The starting design was a 64-residue minibinder whose helices lay against a lysozyme from Bacillaceae, mainly along the target's C-terminal helix and tail. Every structure and every effect on binding described here was a computational prediction, not an experimental measurement.

Target sequence: MQPRNPDNVQGLDVSQHQGDINWTLVFEAGKSFVFIKATEGATVKDAKFDFNYTEAQNAGLYVGAYHYAYPESMDDPILEADYFIDTVNGAGGFEGDLRLPPVLDFETNQGGLDKDQLSEWARIWMERVMEQVGIKPIVYTYLDFGRRSLNESLGEYPLWFARYDVQQPEDFSGWSEWRFLQYTNSGRVSGIMGNVDLNDFDGSIETLEQFRIDSMLW

Starting design: ESFEERLEKLFEKFEKKAEEIRKNEGGEDREKALEKLFENFLKALDLLEKVNRRAKAREAKKKQ

Computed backbone of the complex, before any changes:
């Protein structure tokens, strides 16, 4: 995949585990975007989602919501997608000039699904979100999980790749490029106590804005 | 890329998608798909205008 560029736009991702965040300080520290945990499985809402999703945008960051998948069977991707959609709609929705596309956080296999089933699980979730929201979602995953658990069918979706301590990430599982790279889980950012995940976006702020426009499905 | 070039690309994407729907769908399903496509096009157009406004604001700050 493409190497990291020092001029890449910087962002972070957070959940309730980052506690109380001063989003003005995060923006002033030069962060331009954030992915924020909304939901996990069919029933769990992140306790800080509403605050983070509202206040990060108010501070001037581009904000996207992510869903932590809990694949137990092929009966649940629609349930998880609908719960995620309802939760985000309750917090101001997916539309706006500072919105980023929604994300499927795909890093577990609770039901022991095979590669084709697990990839189909994700595809059903992605298509449900596309149908209901009109935005092409992003897949978040990491190298070992992708190689072990996913076929190539998800390669049509933009990748948010978790790959630490590398300059040039590996191709895998139908992806030959990344759009977002989570390059550390041990970042330090003004306004946040403790460790936080840090991300590159592959380009400038103008390219990030165009990526959002390009994600509009129609 | 200029705003005009981005706008032109957006119209080209809309036209291509509309033609695909006309070829692949029929009757009431086609009409519903075209209506949804147009609604999403209008949302994308609104977003593009807002993005352009932000880009102009960034350029003005750099000149200060």
């Amino acid at each position: 995949m493409q190497p990291r560029n020092p001029d890449n736009v910087q962002g972070l991702d957070v959940s309730q585990h980052q506690g109380d965040i001063n989003w003005t300080l995060v923006f002033e520290a030069g962060k331009s975007f954030v992915f924020i945990k909304a939901t996990e499985g069919a029933t769990v809402k992140d306790a800080k989602f509403d605050f983070n999703y509202t206040e990060a945008q108010n501070a001037g960051l581009y904000v996207g919501a992510y869903h932590y998948a809990y694949p137990e069977s092929m009966d649940d991707p629609i349930l998880e997608a609908d719960y995620f959609i309802d939760t985000v709609n309750g917090a101001g929705g997916f539309e706006g000039d500072l919105r980023l596309p929604p994300v499927l956080d795909f890093e577990t296999n609770q039901g022991g699904l095979d590669k084709d089933q697990l990839s189909e699980w994700a595809r059903i979730w992605m298509e449900r979100v596309m149908e209901q929201v009109g935005i092409k979602p992003i897949v978040y995953t990491y190298l070992d999980f992708g190689r072990r658990s996913l076929n190539e069918s998800l390669g049509e979706y933009p990748l948010w790749f978790a790959r630490y301590d590398v300059q040039q990430p590996e191709d895998f599982s139908g992806w030959s490029e990344w759009r977002f790279l989570q390059y550390t889980n041990s970042g330090r950012v003004s306004g946040i106590m403790g460790n936080v995940d840090l991300n590159d976006f592959d380009g400038s702020i103008e390219t990030l804005e165009q990526f959002r426009i390009d994600s509009m499905l129609w | 890329e200029s705003f005009e070039e981005r706008l032109e690309k957006l119209f080209e994407k809309f036209e291509k998608k509309a033609e695909e729907i006309r070829k692949n769908e029929g009757g009431e399903d086609r009409e519903k798909a075209l209506e949804k496509l147009f609604e999403n096009f209008l949302k994308a157009l609104d977003l593009l205008e807002k993005v352009n406004r932000r880009a102009k604001a960034r350029e003005a700050k750099k000149k200060q």

The binder's Leu10, Lys13, Phe14 and Lys17 from the first helix, with Leu37, Asn40, Phe41 and Ala44 from the second, surrounded the target's final residue, Trp218. Farther along the second helix, Leu47, Leu48 and Val51 covered the target's Ile213. Charged contacts bordered these greasy patches: the binder's Lys43, Arg54 and Arg58 paired with the target's Glu95, Asp97 and neighbouring Glu206 and Glu209, respectively. Each step made replacements in the current lead, initially this design, and was compared with it.

## Step 1: Positions 10, 47 and 58

With Leu10→Arg, Leu47→Phe and Arg58→Asn, the design was expected to be a much weaker binder, and it could not be placed reliably on the target. Leu10 had rested against the target's Trp218, Leu47 against Asp97, Arg212 and Ile213, and Arg58 had formed salt bridges to Glu206 and Glu209. A charge in a greasy patch, a bulkier ring and lost ion pairs could each have contributed.

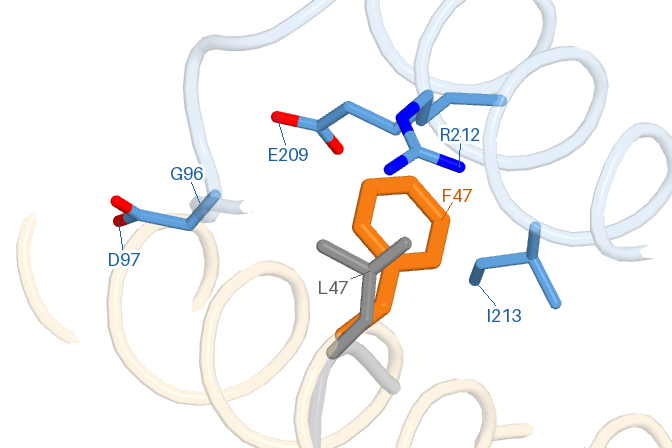
Leu47→Phe laid onto the earlier pose near the target's Asp97, Arg212 and Ile213, with the old side chain gray, the new one orange and target residues blue. In every panel, a dashed line is a polar contact in that particular model; the discussion ignores those that don't recur across predictions.

## Step 2: Positions 6 and 44

Arg6→Lys and Ala44→Arg also gave a far weaker predicted binder, with no dependable binding position. Arg6 had hydrogen-bonded to the target's Gln210 and the backbone of Glu206, which the shorter lysine may not have managed. Ala44 had sat close against the target's Met216 and Trp218, probably leaving little room for arginine.

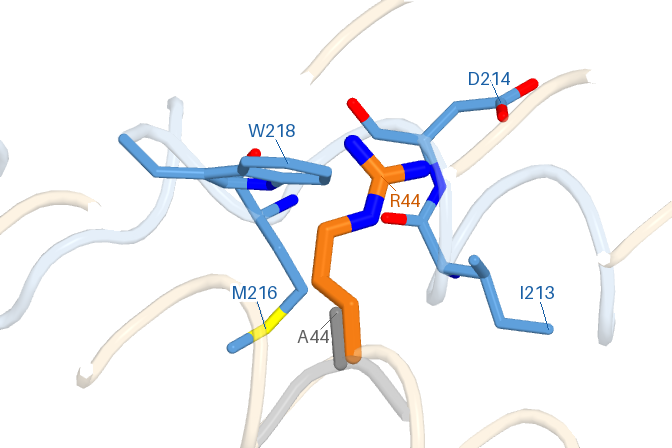
Ala44→Arg laid onto the earlier pose beside the target's Met216 and Trp218.

## Step 3: Position 52

Asn52→His left the expected binding about the same. Neither side chain kept any lasting contact with the target, so the imidazole ring apparently had nothing to recognise. The replacement was not kept.

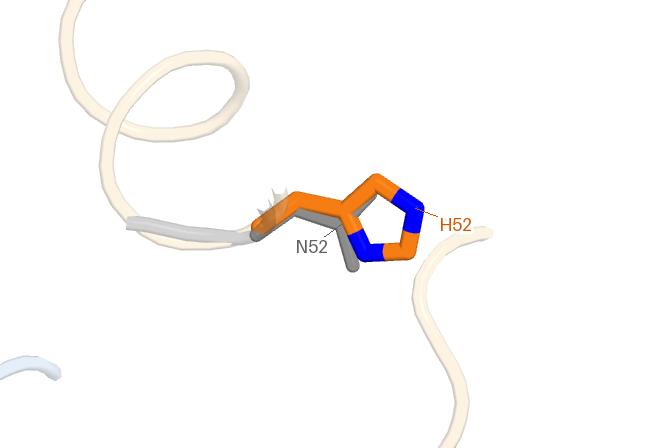
Asn52→His, with no target residue near enough to be drawn.

## Step 4: Positions 40 and 44

The variant carrying Asn40→Trp and Ala44→Leu was expected to be a much weaker binder, and its placement was uncertain. Asn40 had hydrogen-bonded to the backbone of the target's Leu217 and touched Trp218. Enlarging both it and Ala44, one helical turn away, may have crowded out the target's tail despite offering more hydrophobic surface.

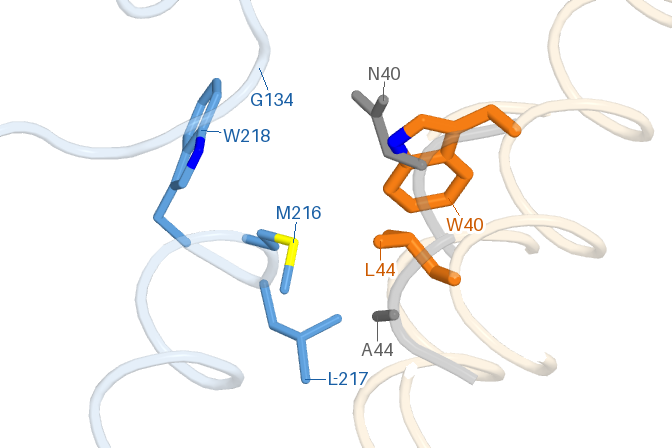
Asn40→Trp and Ala44→Leu with the target's Gly134, Met216, Leu217 and Trp218.

## Step 5: Positions 10, 36 and 54

Far weaker binding was predicted for Leu10→Ile, Lys36→Leu and Arg54→Gln, with no convincing complex. Leucine could not repeat the hydrogen bond from Lys36 to the backbone of the target's Glu131, nor glutamine the salt bridge from Arg54 to Asp97. Isoleucine also presented a different shape to the target's Trp218. These effects could not be separated.

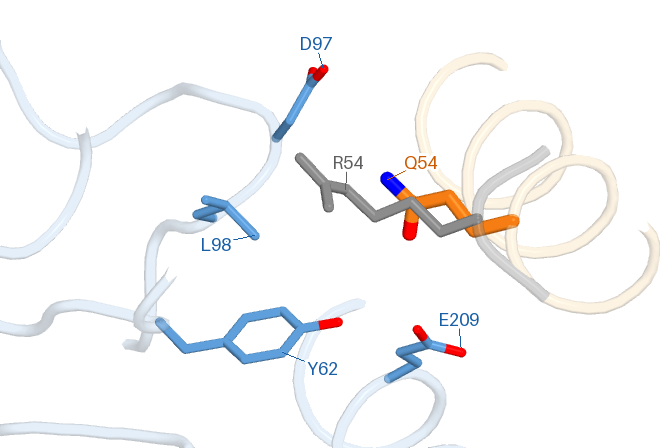
Arg54→Gln near the target's Tyr62, Asp97, Leu98 and Glu209.

## Step 6: Positions 14 and 40

Phe14→Val with Asn40→Ile made for a much weaker expected binder that found no settled position. Both original residues had touched the target's Trp218. Valine offered less surface than the phenyl ring, and isoleucine could not hydrogen-bond to the target's backbone as Asn40 had. Both are also β-branched, a shape that helices tend to disfavour.

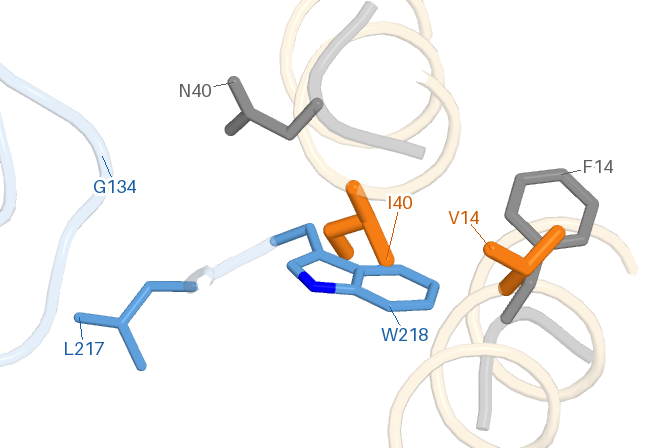
Asn40→Ile and Phe14→Val laid onto the earlier pose by the target's Gly134, Leu217 and Trp218.

## Step 7: Positions 17 and 58

After Lys17→Tyr and Arg58→Gln, the design was expected to bind far more weakly, and its docking was unclear. The flexible chain of Lys17 had lain against the target's Trp218, where a rigid ring may have fitted poorly. Glutamine remained polar but lacked the charge with which Arg58 had engaged the target's Glu206 and Glu209.

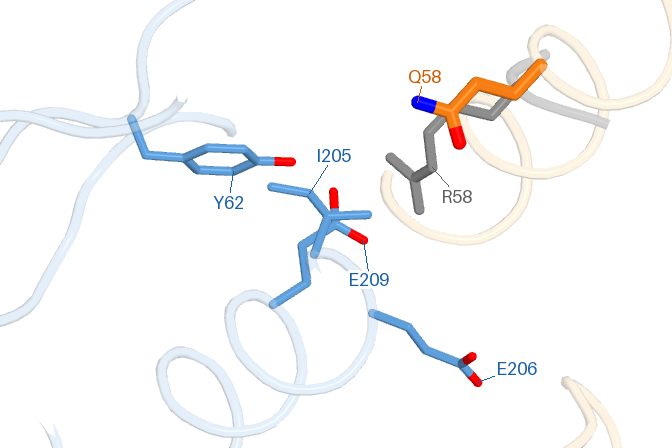
Arg58→Gln near the target's Ile205, Glu206 and Glu209.

## Step 8: Position 2

Ser2→Asn produced neither a stronger nor a weaker predicted binder. This position, in the loop before the first helix, had no persistent hold on the target with either small polar residue. The starting design remained the current lead.

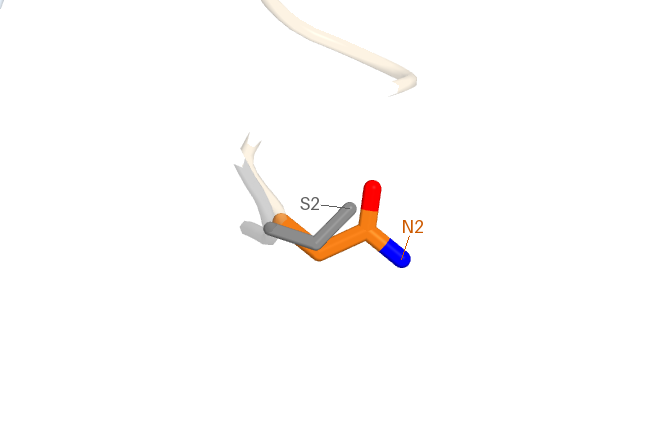
Ser2→Asn, too far from the target for any of its residues to be drawn.

## Step 9: Positions 44 and 58

A much weaker binder was expected from Ala44→Glu and Arg58→Asp, and no trustworthy arrangement emerged. Glutamate brought size and charge to a spot that had faced the target's nonpolar Met216 and Trp218. Aspartate reversed the charge opposite the target's Glu206 and Glu209, plausibly turning attraction into repulsion.

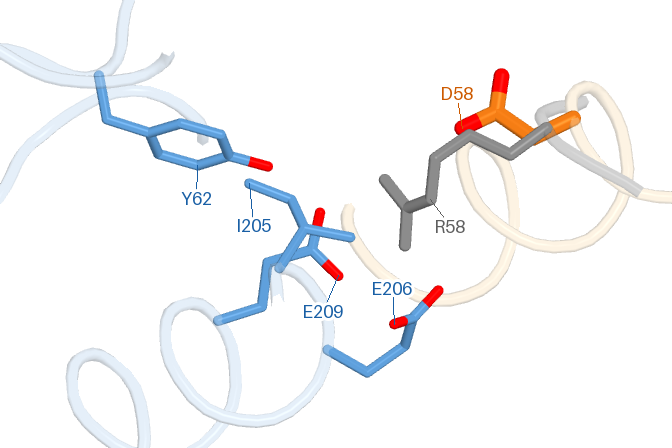
Arg58→Asp laid onto the earlier pose near the target's Ile205, Glu206 and Glu209.

## Step 10: Positions 2 and 37

Combining Ser2→Asn with Leu37→Ala left predicted binding essentially unchanged. Ala37 only grazed the target's Trp218, which leucine had lain against, while the binder's Arg54 gained a hydrogen bond to the target's Tyr62 and a salt bridge to Glu209. Since Ser2→Asn alone had made no difference, the leucine appeared dispensable, although those gains may have offset its loss. Neither replacement was kept.

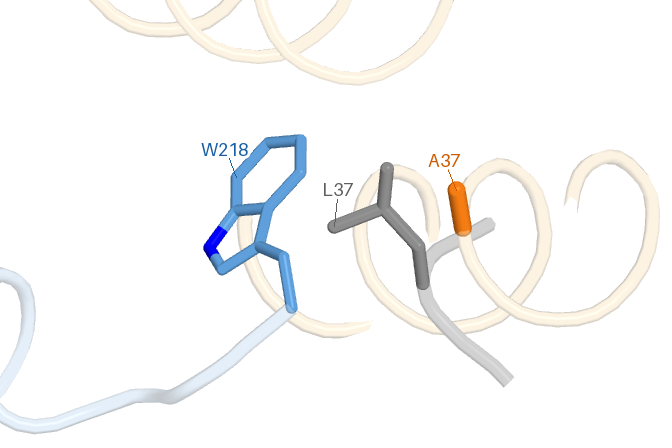
Leu37→Ala beside the target's Trp218.

## Step 11: Positions 1, 40 and 41

With Glu1→Arg, Asn40→Arg and Phe41→Gly, the design was expected to be a stronger binder, and it became the current lead. Arg40 gave up asparagine's hydrogen bond to the target's Leu217 but reached Gly134 while still touching Trp218. Gly41 retained little of phenylalanine's contact with Trp218, and position 1 merely brushed the target's Gln210 before and after. Arginine's reach may have helped, or removing the phenyl ring may have given the target's tail room; neither was tested alone.

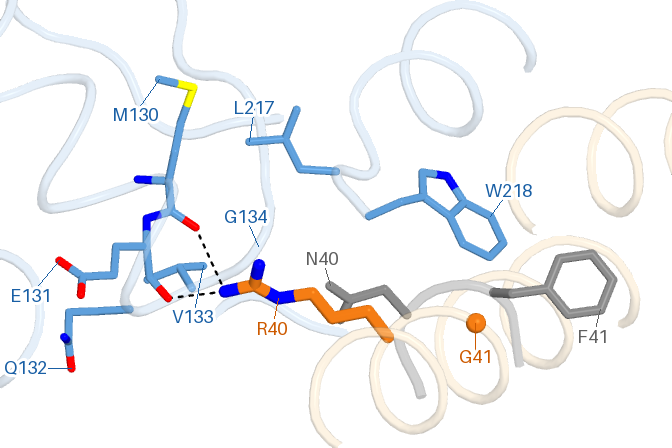
Asn40→Arg and Phe41→Gly with the target's Gly134, Leu217 and Trp218.

## Step 12: Positions 1 and 29

Arg1→Glu, a reversion, together with Asp29→Glu yielded a stronger predicted binder again, and both were carried forward. Neither new residue held on to the target, so their own contacts did not explain the gain. Elsewhere, the binder's Lys13 acquired a salt bridge to the target's Asp214. The reversion suggested that Arg1 had not been needed for the previous improvement.

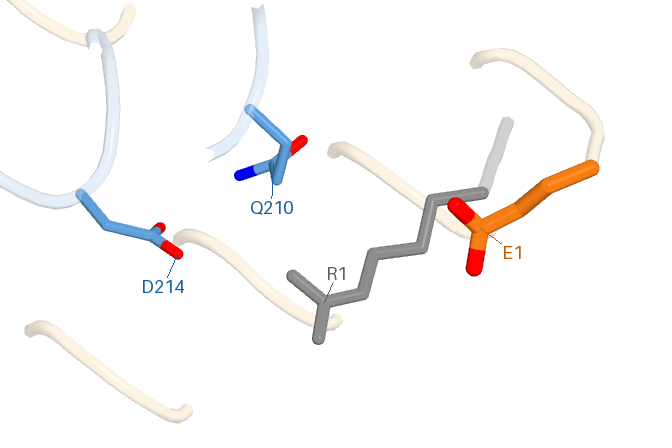
Arg1→Glu near the target's Gln210 and Asp214.

## Step 13: Positions 6 and 40

Introducing Arg6→Lys and Arg40→Trp gave what was expected to be a far weaker binder, without a credible binding position. In the current lead, Arg6 hydrogen-bonded to the target's Gln210, while Arg40 lay against Gly134 and hydrogen-bonded to the backbone of Met216 and Trp218. A stiff indole with a single donor was probably a poor substitute for guanidinium, though the lysine may have shared responsibility.

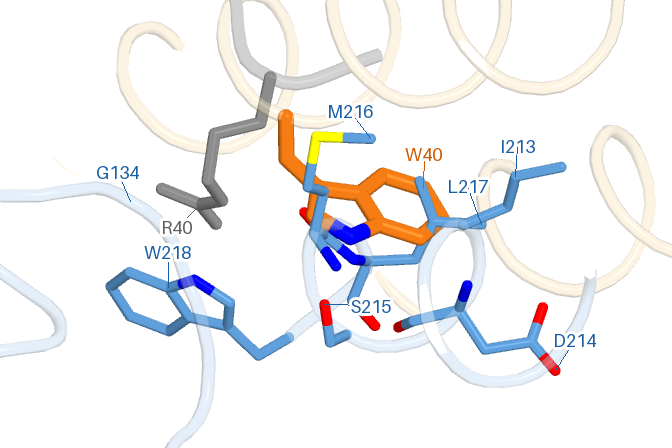
Arg40→Trp laid onto the earlier pose near the target's Gly134, Met216 and Trp218.

## Step 14: Positions 6, 51 and 58

Arg6→Glu, Val51→Tyr and Arg58→Ser resulted in a much weaker expected binder. Glu6 lost the hydrogen bond to the target's Gln210 and put a negative charge near Glu206. Tyr51 still touched the target's Glu209 but no longer Ile213, and Ser58 kept none of arginine's contacts.

Nearby, the binder's Leu47 also left Ile213, and Arg54 gained a salt bridge to the target's Glu209 but came close to the like-charged Arg212. Both packing and charge pairing therefore seemed to have suffered.

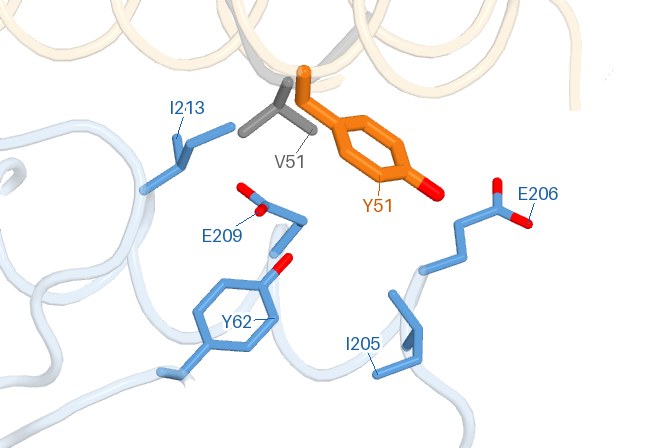
Val51→Tyr near the target's Glu209 and Ile213.

## Step 15: Positions 8, 40 and 49

The design with Glu8→Gln, Arg40→Phe and Glu49→Lys was expected to bind much more weakly, and where it sat was doubtful. Neither glutamate had been in regular contact with the target. That made position 40 the likeliest cause, since phenylalanine could not donate arginine's hydrogen bonds to the target's backbone, although effects on the binder's own helices remained possible.

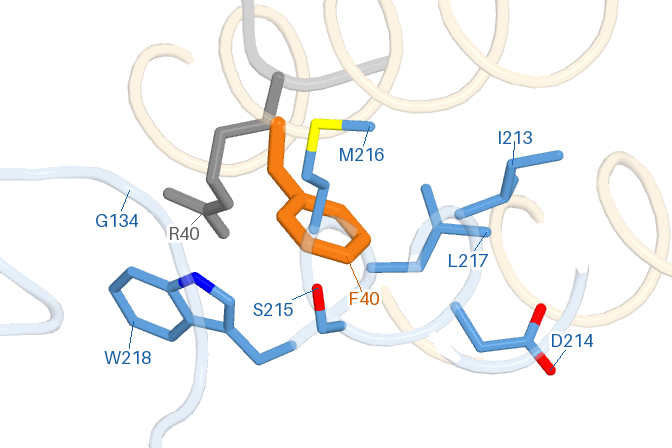
Arg40→Phe laid onto the earlier pose near the target's Gly134, Met216 and Trp218.

## Step 16: Position 13

Lys13→Arg, made alone, was expected to give a stronger binder and passed into the current lead. Lysine had touched the target's Leu217 and formed a salt bridge with Asp214. Arginine gave up that ion pair but lay against Asp214 and Trp218 and hydrogen-bonded to the backbone of Ile213 and Met216. Its broad guanidinium group probably suited the exposed carbonyls where the target's helix ended.

The surroundings shifted too. The binder's Lys17 gained a hydrogen bond to the backbone of the target's Trp218, Phe14 met Leu217, and Arg6 settled against Gln210. Arg40 lost its hydrogen bonds to the tail and turned toward the target's Gln132 and Val133.

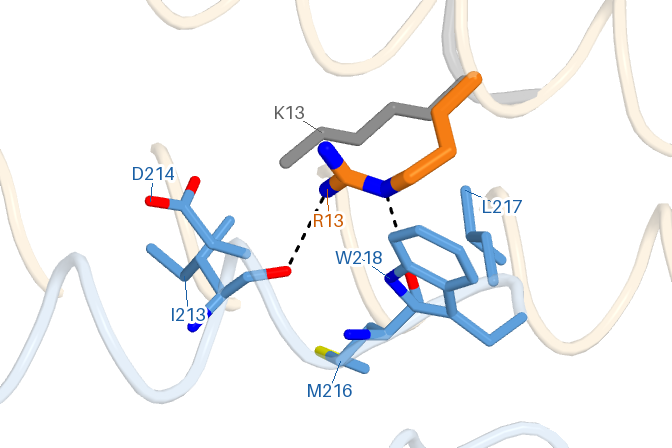
Lys13→Arg, with the old binder laid onto the new pose, by the target's Ile213, Asp214, Met216 and Trp218.

## Step 17: Position 40

Arg40→Trp on its own made a far weaker predicted binder, with no well-defined complex. Arg40 had been hydrogen-bonding to the backbone of the target's Gln132 and resting against Val133. This step showed that tryptophan here was enough to account for a large predicted loss, presumably because the site called for a flexible polar side chain.

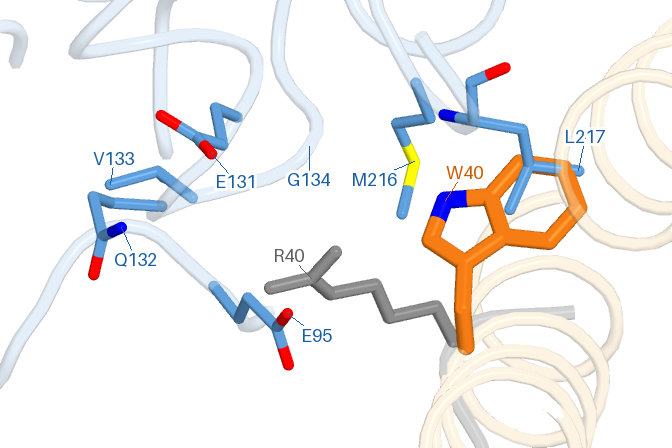
Arg40→Trp laid onto the earlier pose near the target's Gln132, Val133 and Gly134.

## Step 18: Positions 40, 54 and 58

Arg40→Tyr, Arg54→Glu and Arg58→Asn were together expected to make a much weaker binder, one that could not be positioned with any certainty. Tyrosine put another ring where Arg40 had met the target's Gln132. Arg54 had hydrogen-bonded to the target's Tyr62 and paired with Asp97 and Glu209, and Arg58 had paired with Glu206 and Glu209. Replacing them with an acid and a neutral amide probably left that acidic patch without partners.

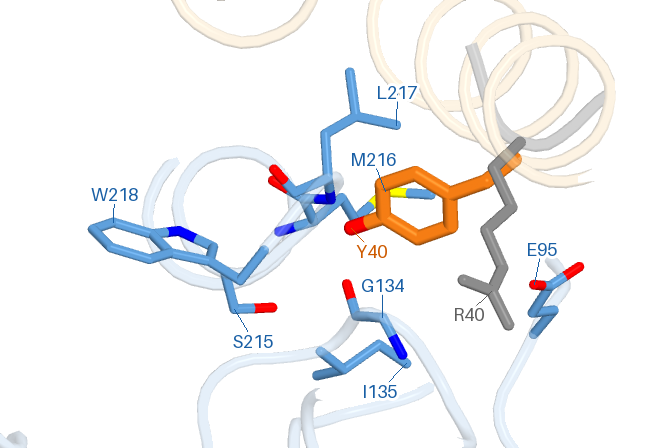
Arg40→Tyr laid onto the earlier pose near the target's Gly134, Met216 and Leu217.

## The resulting design

The best design was the lead from step 16, which differed from the start by Lys13→Arg, Asp29→Glu, Asn40→Arg and Phe41→Gly. It was expected to be a far stronger binder than the starting design, and its interface was modelled with confidence.

Final design: ESFEERLEKLFERFEKKAEEIRKNEGGEEREKALEKLFERGLKALDLLEKVNRRAKAREAKKKQ

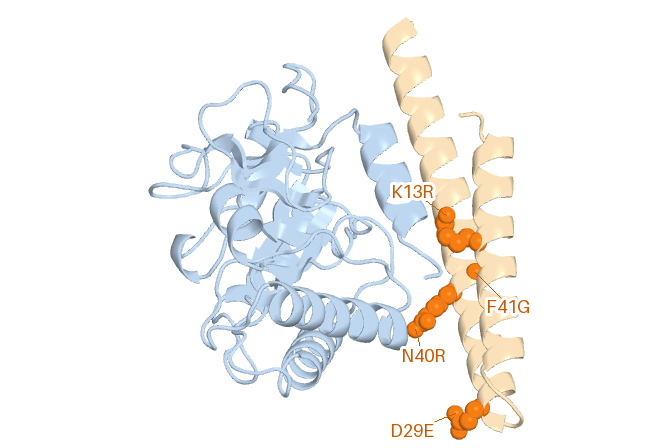
The whole final complex, with the target pale blue, the binder pale orange and the side chains that differ from the start as orange spheres.

## What the target wanted

The predictions favoured a nonpolar centre edged by long, positively charged side chains. The binder's Leu10, Phe14 and Ala44 held the target's Leu217, with Ala44 also against Met216, while Leu47 and Leu48 covered Ile213 and Val51 lay against Glu209. Around them, the binder's Arg13 and Lys17 gripped the backbone of the target's C-terminal stretch, Arg40 bonded to the backbone of Gln132, and Arg6 to Gln210. The binder's Lys43, Arg54 and Arg58 answered the target's acidic Glu95, Asp97, Glu206 and Glu209.

The clearest preferences, each tested alone, were for arginine over lysine at binder position 13 and over tryptophan at 40. Combined replacements argued more tentatively against other aromatic or greasy residues at 40, anything larger than alanine at 44, rings at 47 and 51, and giving up arginine at 6, 54 or 58, especially for an acid. Positions 2, 37 and 52 tolerated the replacements tried, and the phenyl ring at 41 was not required for strong predicted binding.